The target is an HTH hxlR-type domain-containing protein from Actinomycetes.

Target sequence: METYQRGCIGLSEAVLSDRLLKLIAAGILKTVPYQEPGSRSRNGYRPTRKGWDLWPVLMALSQWGEAYALDSEGPVLDVRHTDCDASVRVVVECSEGHSTLTPGQVTARLGPGARLRS

Starting minibinder: MTPRERVESLIEKVERYALPYSRAERARMSPEERARMDRLMSPEEYRMVLFFVVAYTLLEEGELEAFPYLGLAFQ

Predicted starting complex, target first:
Amino acid sequence: METYQRGCIGLSEAVLSDRLLKLIAAGILKTVPYQEPGSRSRNGYRPTRKGWDLWPVLMALSQWGEAYALDSEGPVLDVRHTDCDASVRVVVECSEGHSTLTPGQVTARLGPGARLRS
Amino acid sequence: MTPRERVESLIEKVERYALPYSRAERARMSPEERARMDRLMSPEEYRMVLFFVVAYTLLEEGELEAFPYLGLAFQ
């Protein structure tokens, strides 16, 4: 059994370390110290609020991938609403609640953040 | 390796090196130890970290064929 005092820092898995660093730098994950009394200090990782707001995006990515798997033995993910036990899926809706919009039902226009460059 | 095996291998690495325990280790904990570990990191936080790192790695490497197996990162 290997024990690391600094969490993932110094692991031989350079790709994994690079991914964690980038997620932290983007503000999606944060490091926290280990909080158990008497434990050695080390880093843990937690989602930020920005990270939690990506949950629908990650669900949509998974949903898309499963829809086009040709040799799948069936879906590996079964997400259920806790109240009614119905399957959950990601859809696009407008602010008035019209659901399951298709690309042909939307238009895009510039918002106030689209300013002239200097 | 197959796209499924790729995701399984990636999950194992993330559990070993970035999370405080693997799901197999948590399954072997006493109820008291599980409660302590859940106060340290909620199961929802655990799943989100695992999912983020796996999904980000697959996107960065362009492994679109493996996306059907992202659900393996949920417990």
């Amino acid at each position: 059994m290997e024990t690391y005092q600094r969490g993932c820092i110094g692991l031989s898995e350079a790709v994994l370390s690079d991914r964690l660093l980038k997620l932290i730098a983007a503000g999606i994950l944060k490091t926290v110290p280990y909080q158990e009394p008497g434990s050695r200090s080390r880093n843990g990782y937690r989602p930020t609020r920005k990270g939690w707001d990506l949950w629908p995006v990650l669900m949509a990515l998974s949903q898309w991938g499963e829809a086009y798997a040709l040799d799948s033995e069936g879906p590996v993910l079964d997400v259920r609403h806790t109240d009614c036990d119905a399957s959950v899926r990601v859809v696009v809706e407008c602010s008035e609640g019209h659901s399951t919009l298709t690309p042909g039902q939307v238009t895009a226009r510039l918002g106030p953040g689209a300013r002239l460059r200097s | 390796m197959t796209p499924r095996e790729r995701v399984e291998s990636l999950i194992e690495k993330v559990e070993r090196y970035a999370l405080p325990y693997s799901r197999a280790e948590r399954a072997r904990m006493s109820p008291e130890e599980r409660a302590r570990m859940d106060r340290l990191m909620s199961p929802e936080e655990y799943r989100m970290v695992l999912f983020f790192v796996v999904a980000y790695t697959l996107l960065e490497e362009g492994e679109l064929e493996a996306f059907p197996y992202l659900g393996l990162a949920f417990q």

All structures and outcomes here come from comparing computed models of the complex, and none is measured.

The first variant is M41Y, in a binder loop where methionine rests against target R46. When it is introduced, predicted binding holds steady. The tyrosine keeps that contact, leans on target Y45 and hydrogen bonds to its backbone, but this seems to add little. The starting design remains the template, the best design so far, on which the next variant is built.

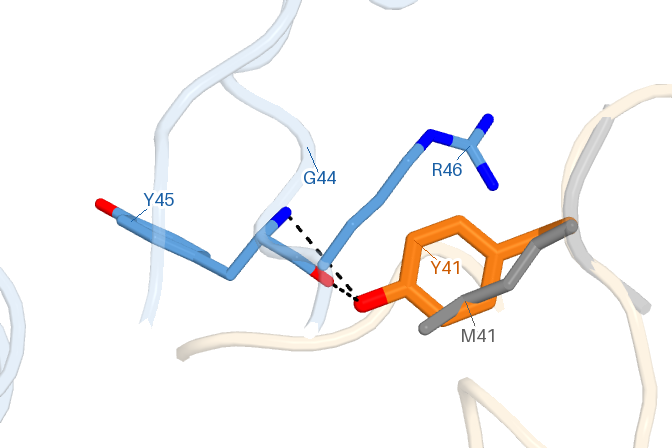
M41Y near target Y45 and R46, with the old side chain gray, the new one orange and target residues blue. Each close-up shows one of several predicted models, with close polar atoms joined by dashes; some don't hold up in repeat predictions, and the text doesn't count them.

F52L changes a helix 4 phenylalanine lying against target I28, L29, P47, G51, L54 and L58. Upon this mutation, the complex is predicted to form more readily. Leucine touches only target I28, L54 and L58, while binder M48 picks up target P47. A smaller aliphatic side chain may fit this hydrophobic patch more comfortably than a rigid ring. F52L joins the template.

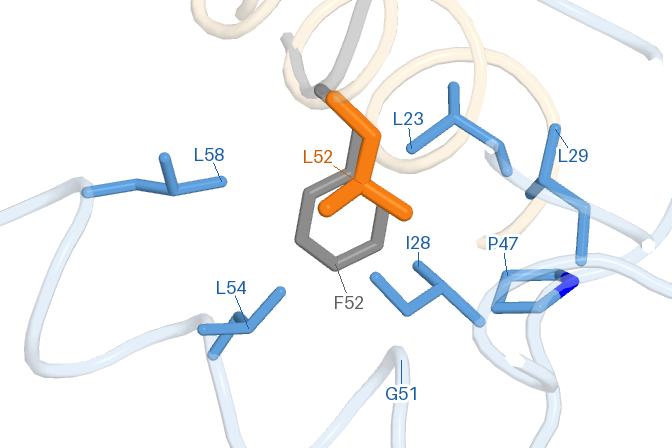
F52L among target I28, L29, P47, G51, L54 and L58.

P68G replaces a helix 5 proline that contacts target G65 and A69. Should it be made, recognition of the target is expected to improve. Glycine only grazes the target, but binder L70 gains target S62, while binder F67 loses target W64. Removing the proline's backbone constraint may let this segment settle better. P68G is carried forward.

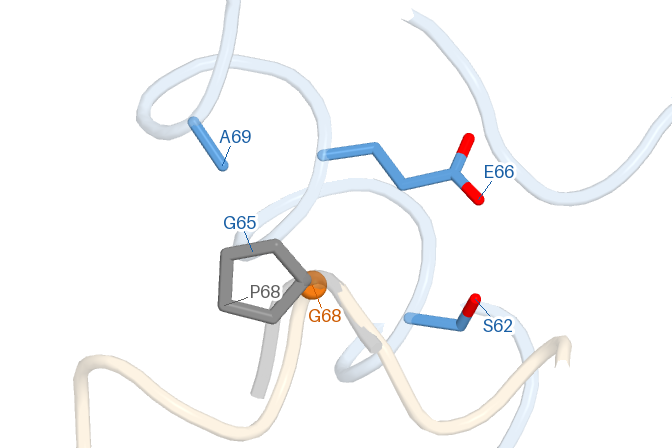
P68G beside target S62, G65, E66 and A69.

M48W+F51I alters two helix 4 residues: the methionine touches target P47, W52, W55 and L58, and the phenylalanine target L58 and M59. Following these mutations, the modelled complex is about equally stable. Tryptophan keeps the methionine's partners and hydrogen bonds to the backbone of target G51, while isoleucine scarcely reaches target L58. Both could be neutral, or they could cancel. Neither is kept.

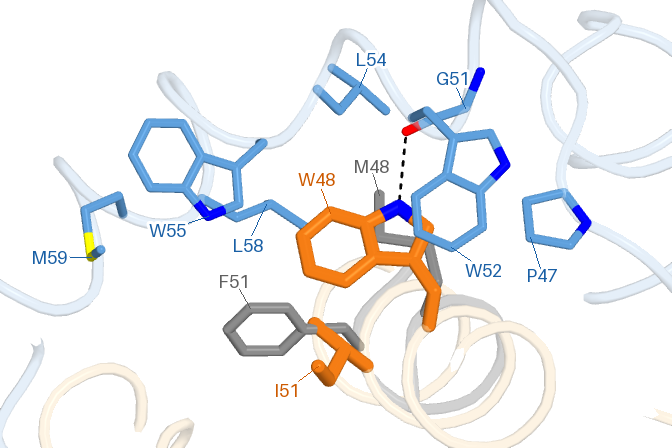
M48W+F51I with target P47, G51, W52, W55, L58 and M59.

Y56L, also in helix 4, replaces a tyrosine lying across target R19, K22 and L23. The mutation compromises predicted affinity and is dropped. Leucine holds only target L23, and gains elsewhere, including a salt bridge from binder E60 to target R19, do not compensate. On this template, losing contact with both long basic side chains may be the cost.

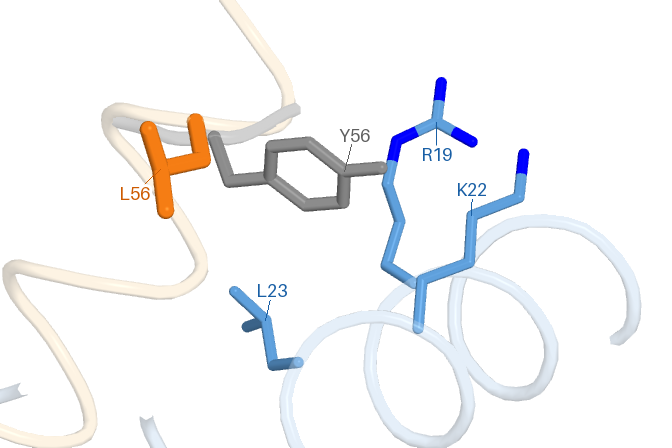
Y56L facing target R19, K22 and L23.

K13Q+F51A changes a helix 1 lysine that touches target L11, along with the phenylalanine on target L58 and M59. When the pair is introduced into the template, predicted binding improves greatly. Glutamine sits against target G10, and alanine only brushes target L58. Binder L70 and F74 now reach that leucine, L70 leaving target S62, and binder R36 gains a salt bridge to target E36. Removing the ring may make room for helix 5, but neither mutation is tested alone, so the credit belongs to the pair. Both enter the template.

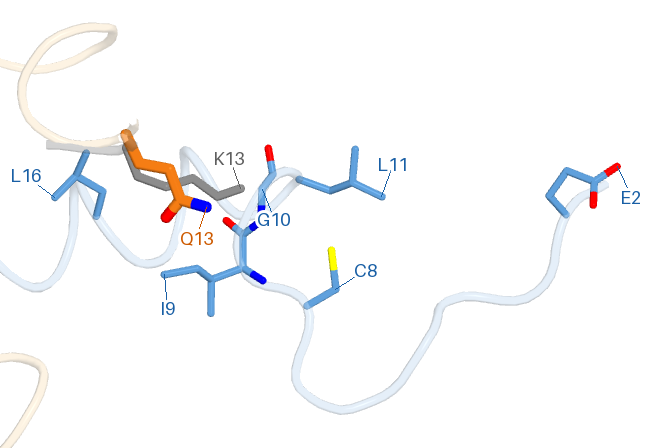
K13Q near target I9, G10, L11 and L16.

M48F swaps the methionine nestled against target P47, W52, W55 and L58. Upon this change, the complex is predicted to form about as readily. The ring adds target G51 and L54, while binder M41 and V49 lose target R46. Methionine probably fills this site well enough already, and it stays.

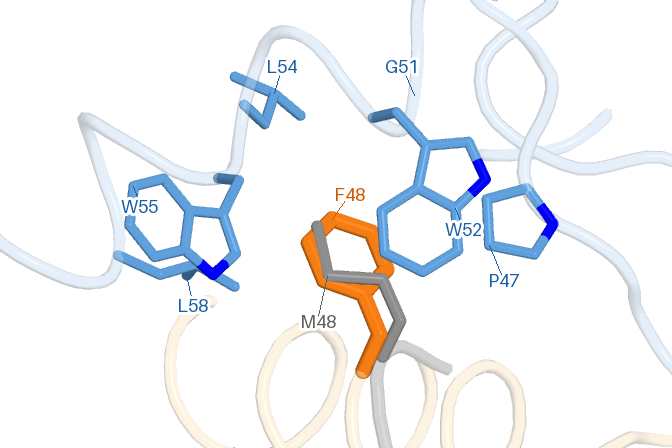
M48F among target P47, G51, W52, L54, W55 and L58.

A18N+M41F alters a helix 1 alanine on target L20 and Y45, and the loop methionine on target R46. Should both be made, predicted recognition will continue essentially unaltered. Asparagine contacts target L16 and L20 and hydrogen bonds to the L16 backbone, while phenylalanine moves to target V32, Y34, G44 and Y45. This looks like an even trade of contacts, and the template is unchanged.

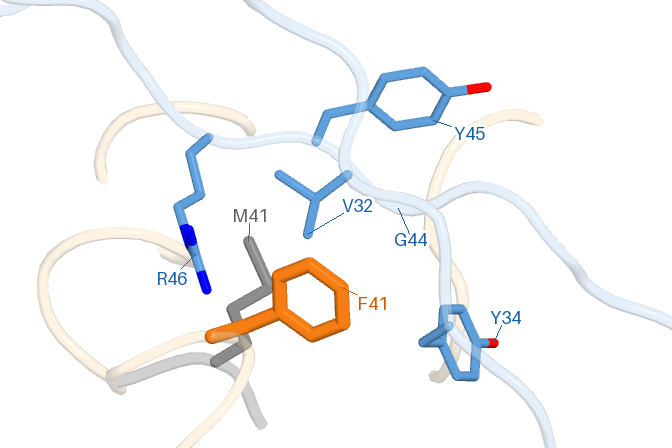
M41F with target V32, Y34, G44, Y45 and R46.

Q13F replaces the helix 1 glutamine beside target G10. Following this mutation, the computed complex is about as stable as before. Phenylalanine spreads over target L11, S12, E13 and L16, and the contacts do not explain why the wider footprint brings no benefit. Glutamine is retained.

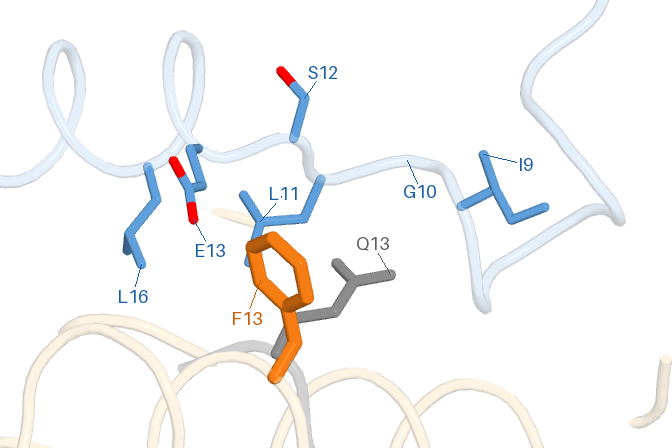
Q13F near target G10, L11, S12, E13 and L16.

R6H changes an arginine early in helix 1 that leans on target I9. The mutation spares predicted affinity. Histidine only skims target C8, which binder M1 now touches, so the arginine's contact probably contributes little or is easily replaced. The variant is not adopted.

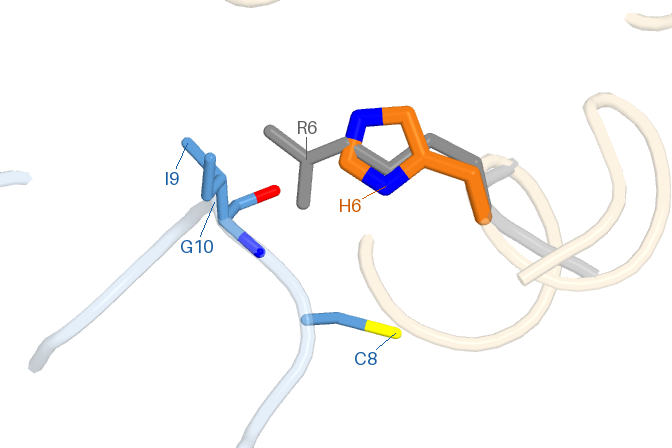
R6H beside target C8, I9 and G10.

R16Q+L40I changes a helix 1 arginine that hardly reaches target R42, and a helix 3 leucine that touches target Y34 and makes a backbone hydrogen bond to target R46. When both go into the template, modelled binding holds steady. Glutamine has no lasting target contact, and binder R36 loses its salt bridge to target E36. Isoleucine preserves both of the leucine's interactions, which may explain the tolerance. The pair is set aside.

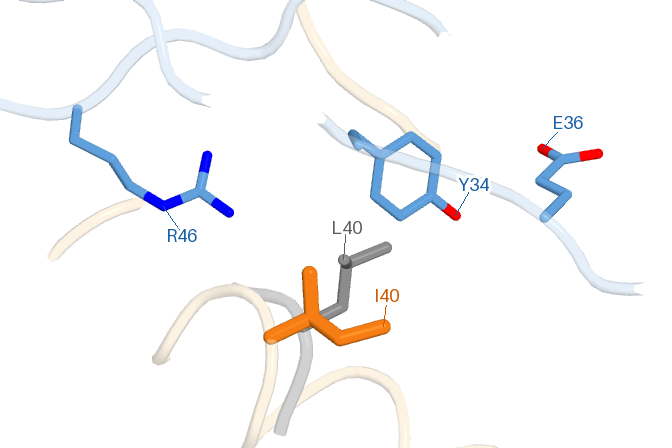
L40I with target Y34, E36 and R46.

Y56D replaces the tyrosine spanning target R19, K22 and L23. Upon this substitution, the complex is expected to form about as readily. Aspartate gives up the packing but forms a salt bridge with target R19, and the backbone of binder R39 gains a hydrogen bond to target R46. These may make up for the missing ring. The template keeps tyrosine.

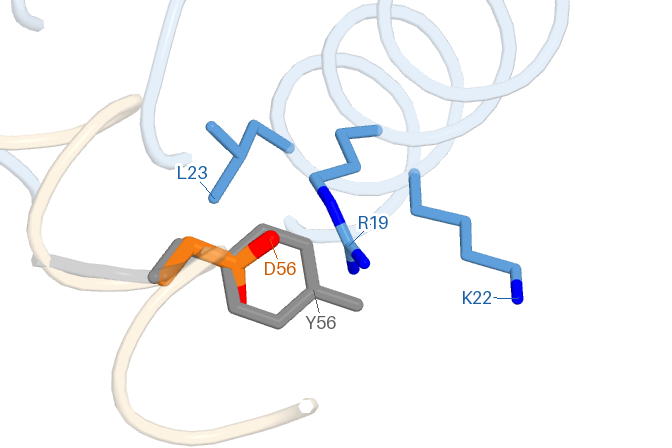
Y56D facing target R19, K22 and L23.

F74V changes a helix 5 phenylalanine that contacts target W55, L58, M59 and L77. Should it be made, recognition is predicted to deteriorate. Valine reaches only target L77, and binder Q75 loses its hydrogen bond to the backbone of target V76. A short, branched side chain apparently cannot span this hydrophobic surface. The mutation is discarded.

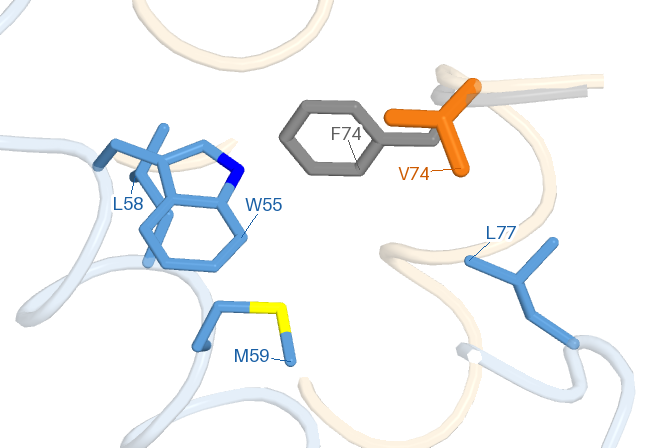
F74V with target W55, L58, M59 and L77.

F74M replaces the same phenylalanine on the same target patch. Following this change, the modelled complex is about equally stable. Methionine loses target W55 but still reaches L58, M59 and L77. Taken with valine, this suggests that hydrophobic reach matters more here than aromaticity. Phenylalanine stays in the template.

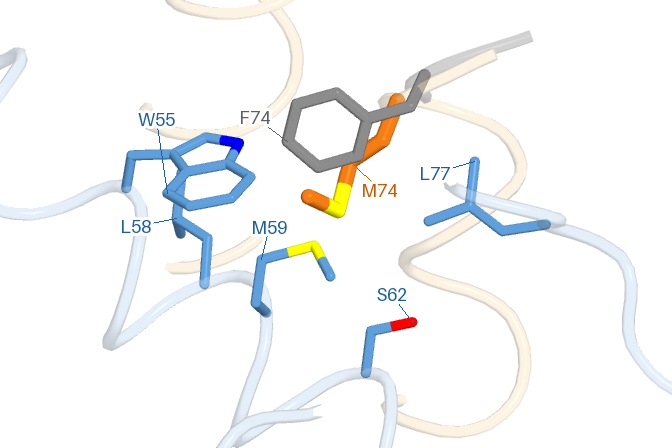
F74M with target W55, L58, M59, S62 and L77.

Y56L is now made on the template carrying K13Q+F51A, where tyrosine still covers target R19, K22 and L23. Here the mutation spares predicted affinity, though it is not kept. This time leucine touches target R19 as well as L23. Both tolerated replacements at this position engage target R19, so that contact may be what counts, although shifts elsewhere in the interface could also contribute.

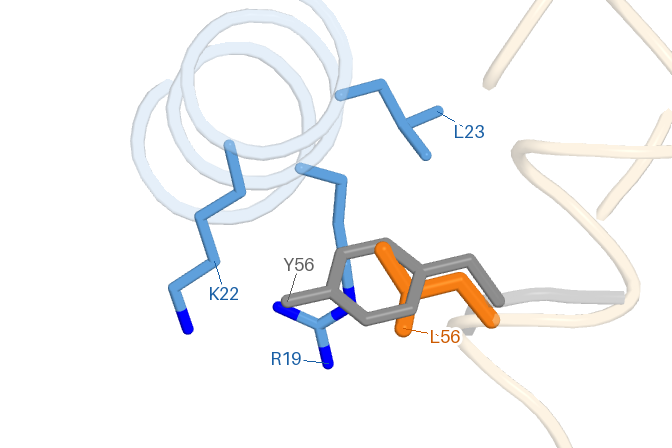
Y56L beside target R19, K22 and L23.

R36Y+L52F changes the helix 3 arginine paired with target E36, and the leucine on target I28, L54 and L58. When these are introduced, predicted binding declines. Tyrosine loses the salt bridge and merely grazes target Y34 and Q35. Phenylalanine adds target L29 and G51, but binder Y17 and A18 lose target L16 and L20, respectively. The result fits the earlier preference for leucine at binder position 52, though R36Y may share the blame. Neither is carried forward.

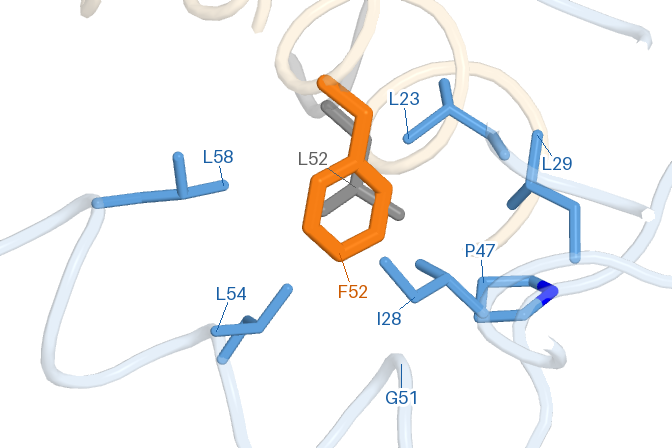
L52F among target I28, L29, G51, L54 and L58.

E60A replaces a helix 4 glutamate resting against target R19. Upon this mutation, the complex is predicted to form about as readily. Alanine hardly reaches the arginine, which binder Y56 and E61 also engage in the template, so the glutamate is probably dispensable. The template stays as it is.

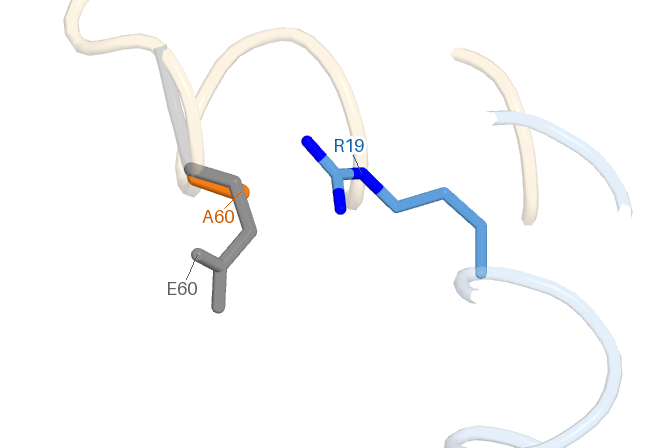
E60A next to target R19.

The best design overall is K13Q+F51A+F52L+P68G. It is predicted to bind far better than the start, and its interface is modelled with confidence.

Final sequence: MTPRERVESLIEQVERYALPYSRAERARMSPEERARMDRLMSPEEYRMVLALVVAYTLLEEGELEAFGYLGLAFQ

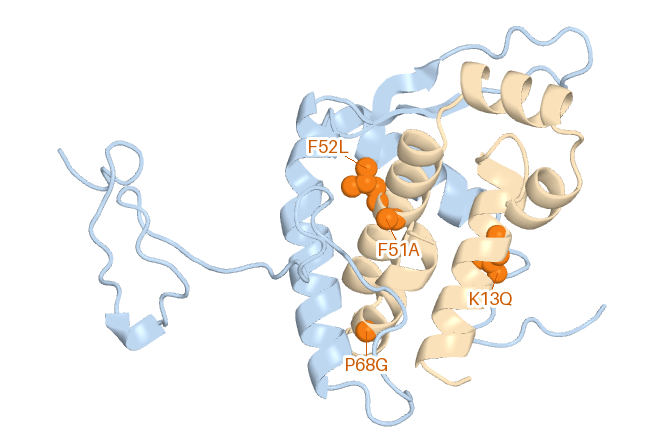
The whole final complex, with the target pale blue, the binder pale orange and side chains that differ from the start as orange spheres.

The predictions favor a binder that covers the hydrophobic surface around target L54, W55, L58 and M59 with side chains of the right size. On the binder, that means leucine rather than phenylalanine at 52, a long hydrophobic residue such as phenylalanine or methionine at 74, and methionine at 48, where aromatics bring no evident gain. They also favor glycine over proline at 68, and alanine at 51 together with glutamine at 13.

Around that core, binder position 56 appears to need a side chain that engages target R19, by packing or by charge, and tyrosine does so on both templates tested. The best model also pairs binder E45 and E61 with target R46 and R19, respectively, though neither glutamate is varied. The predictions argue against valine at binder position 74, against R36Y+L52F, and against assuming that Y56L behaves alike on every template. Extra contacts from larger side chains at binder positions 13, 41 and 48 leave predicted binding about the same.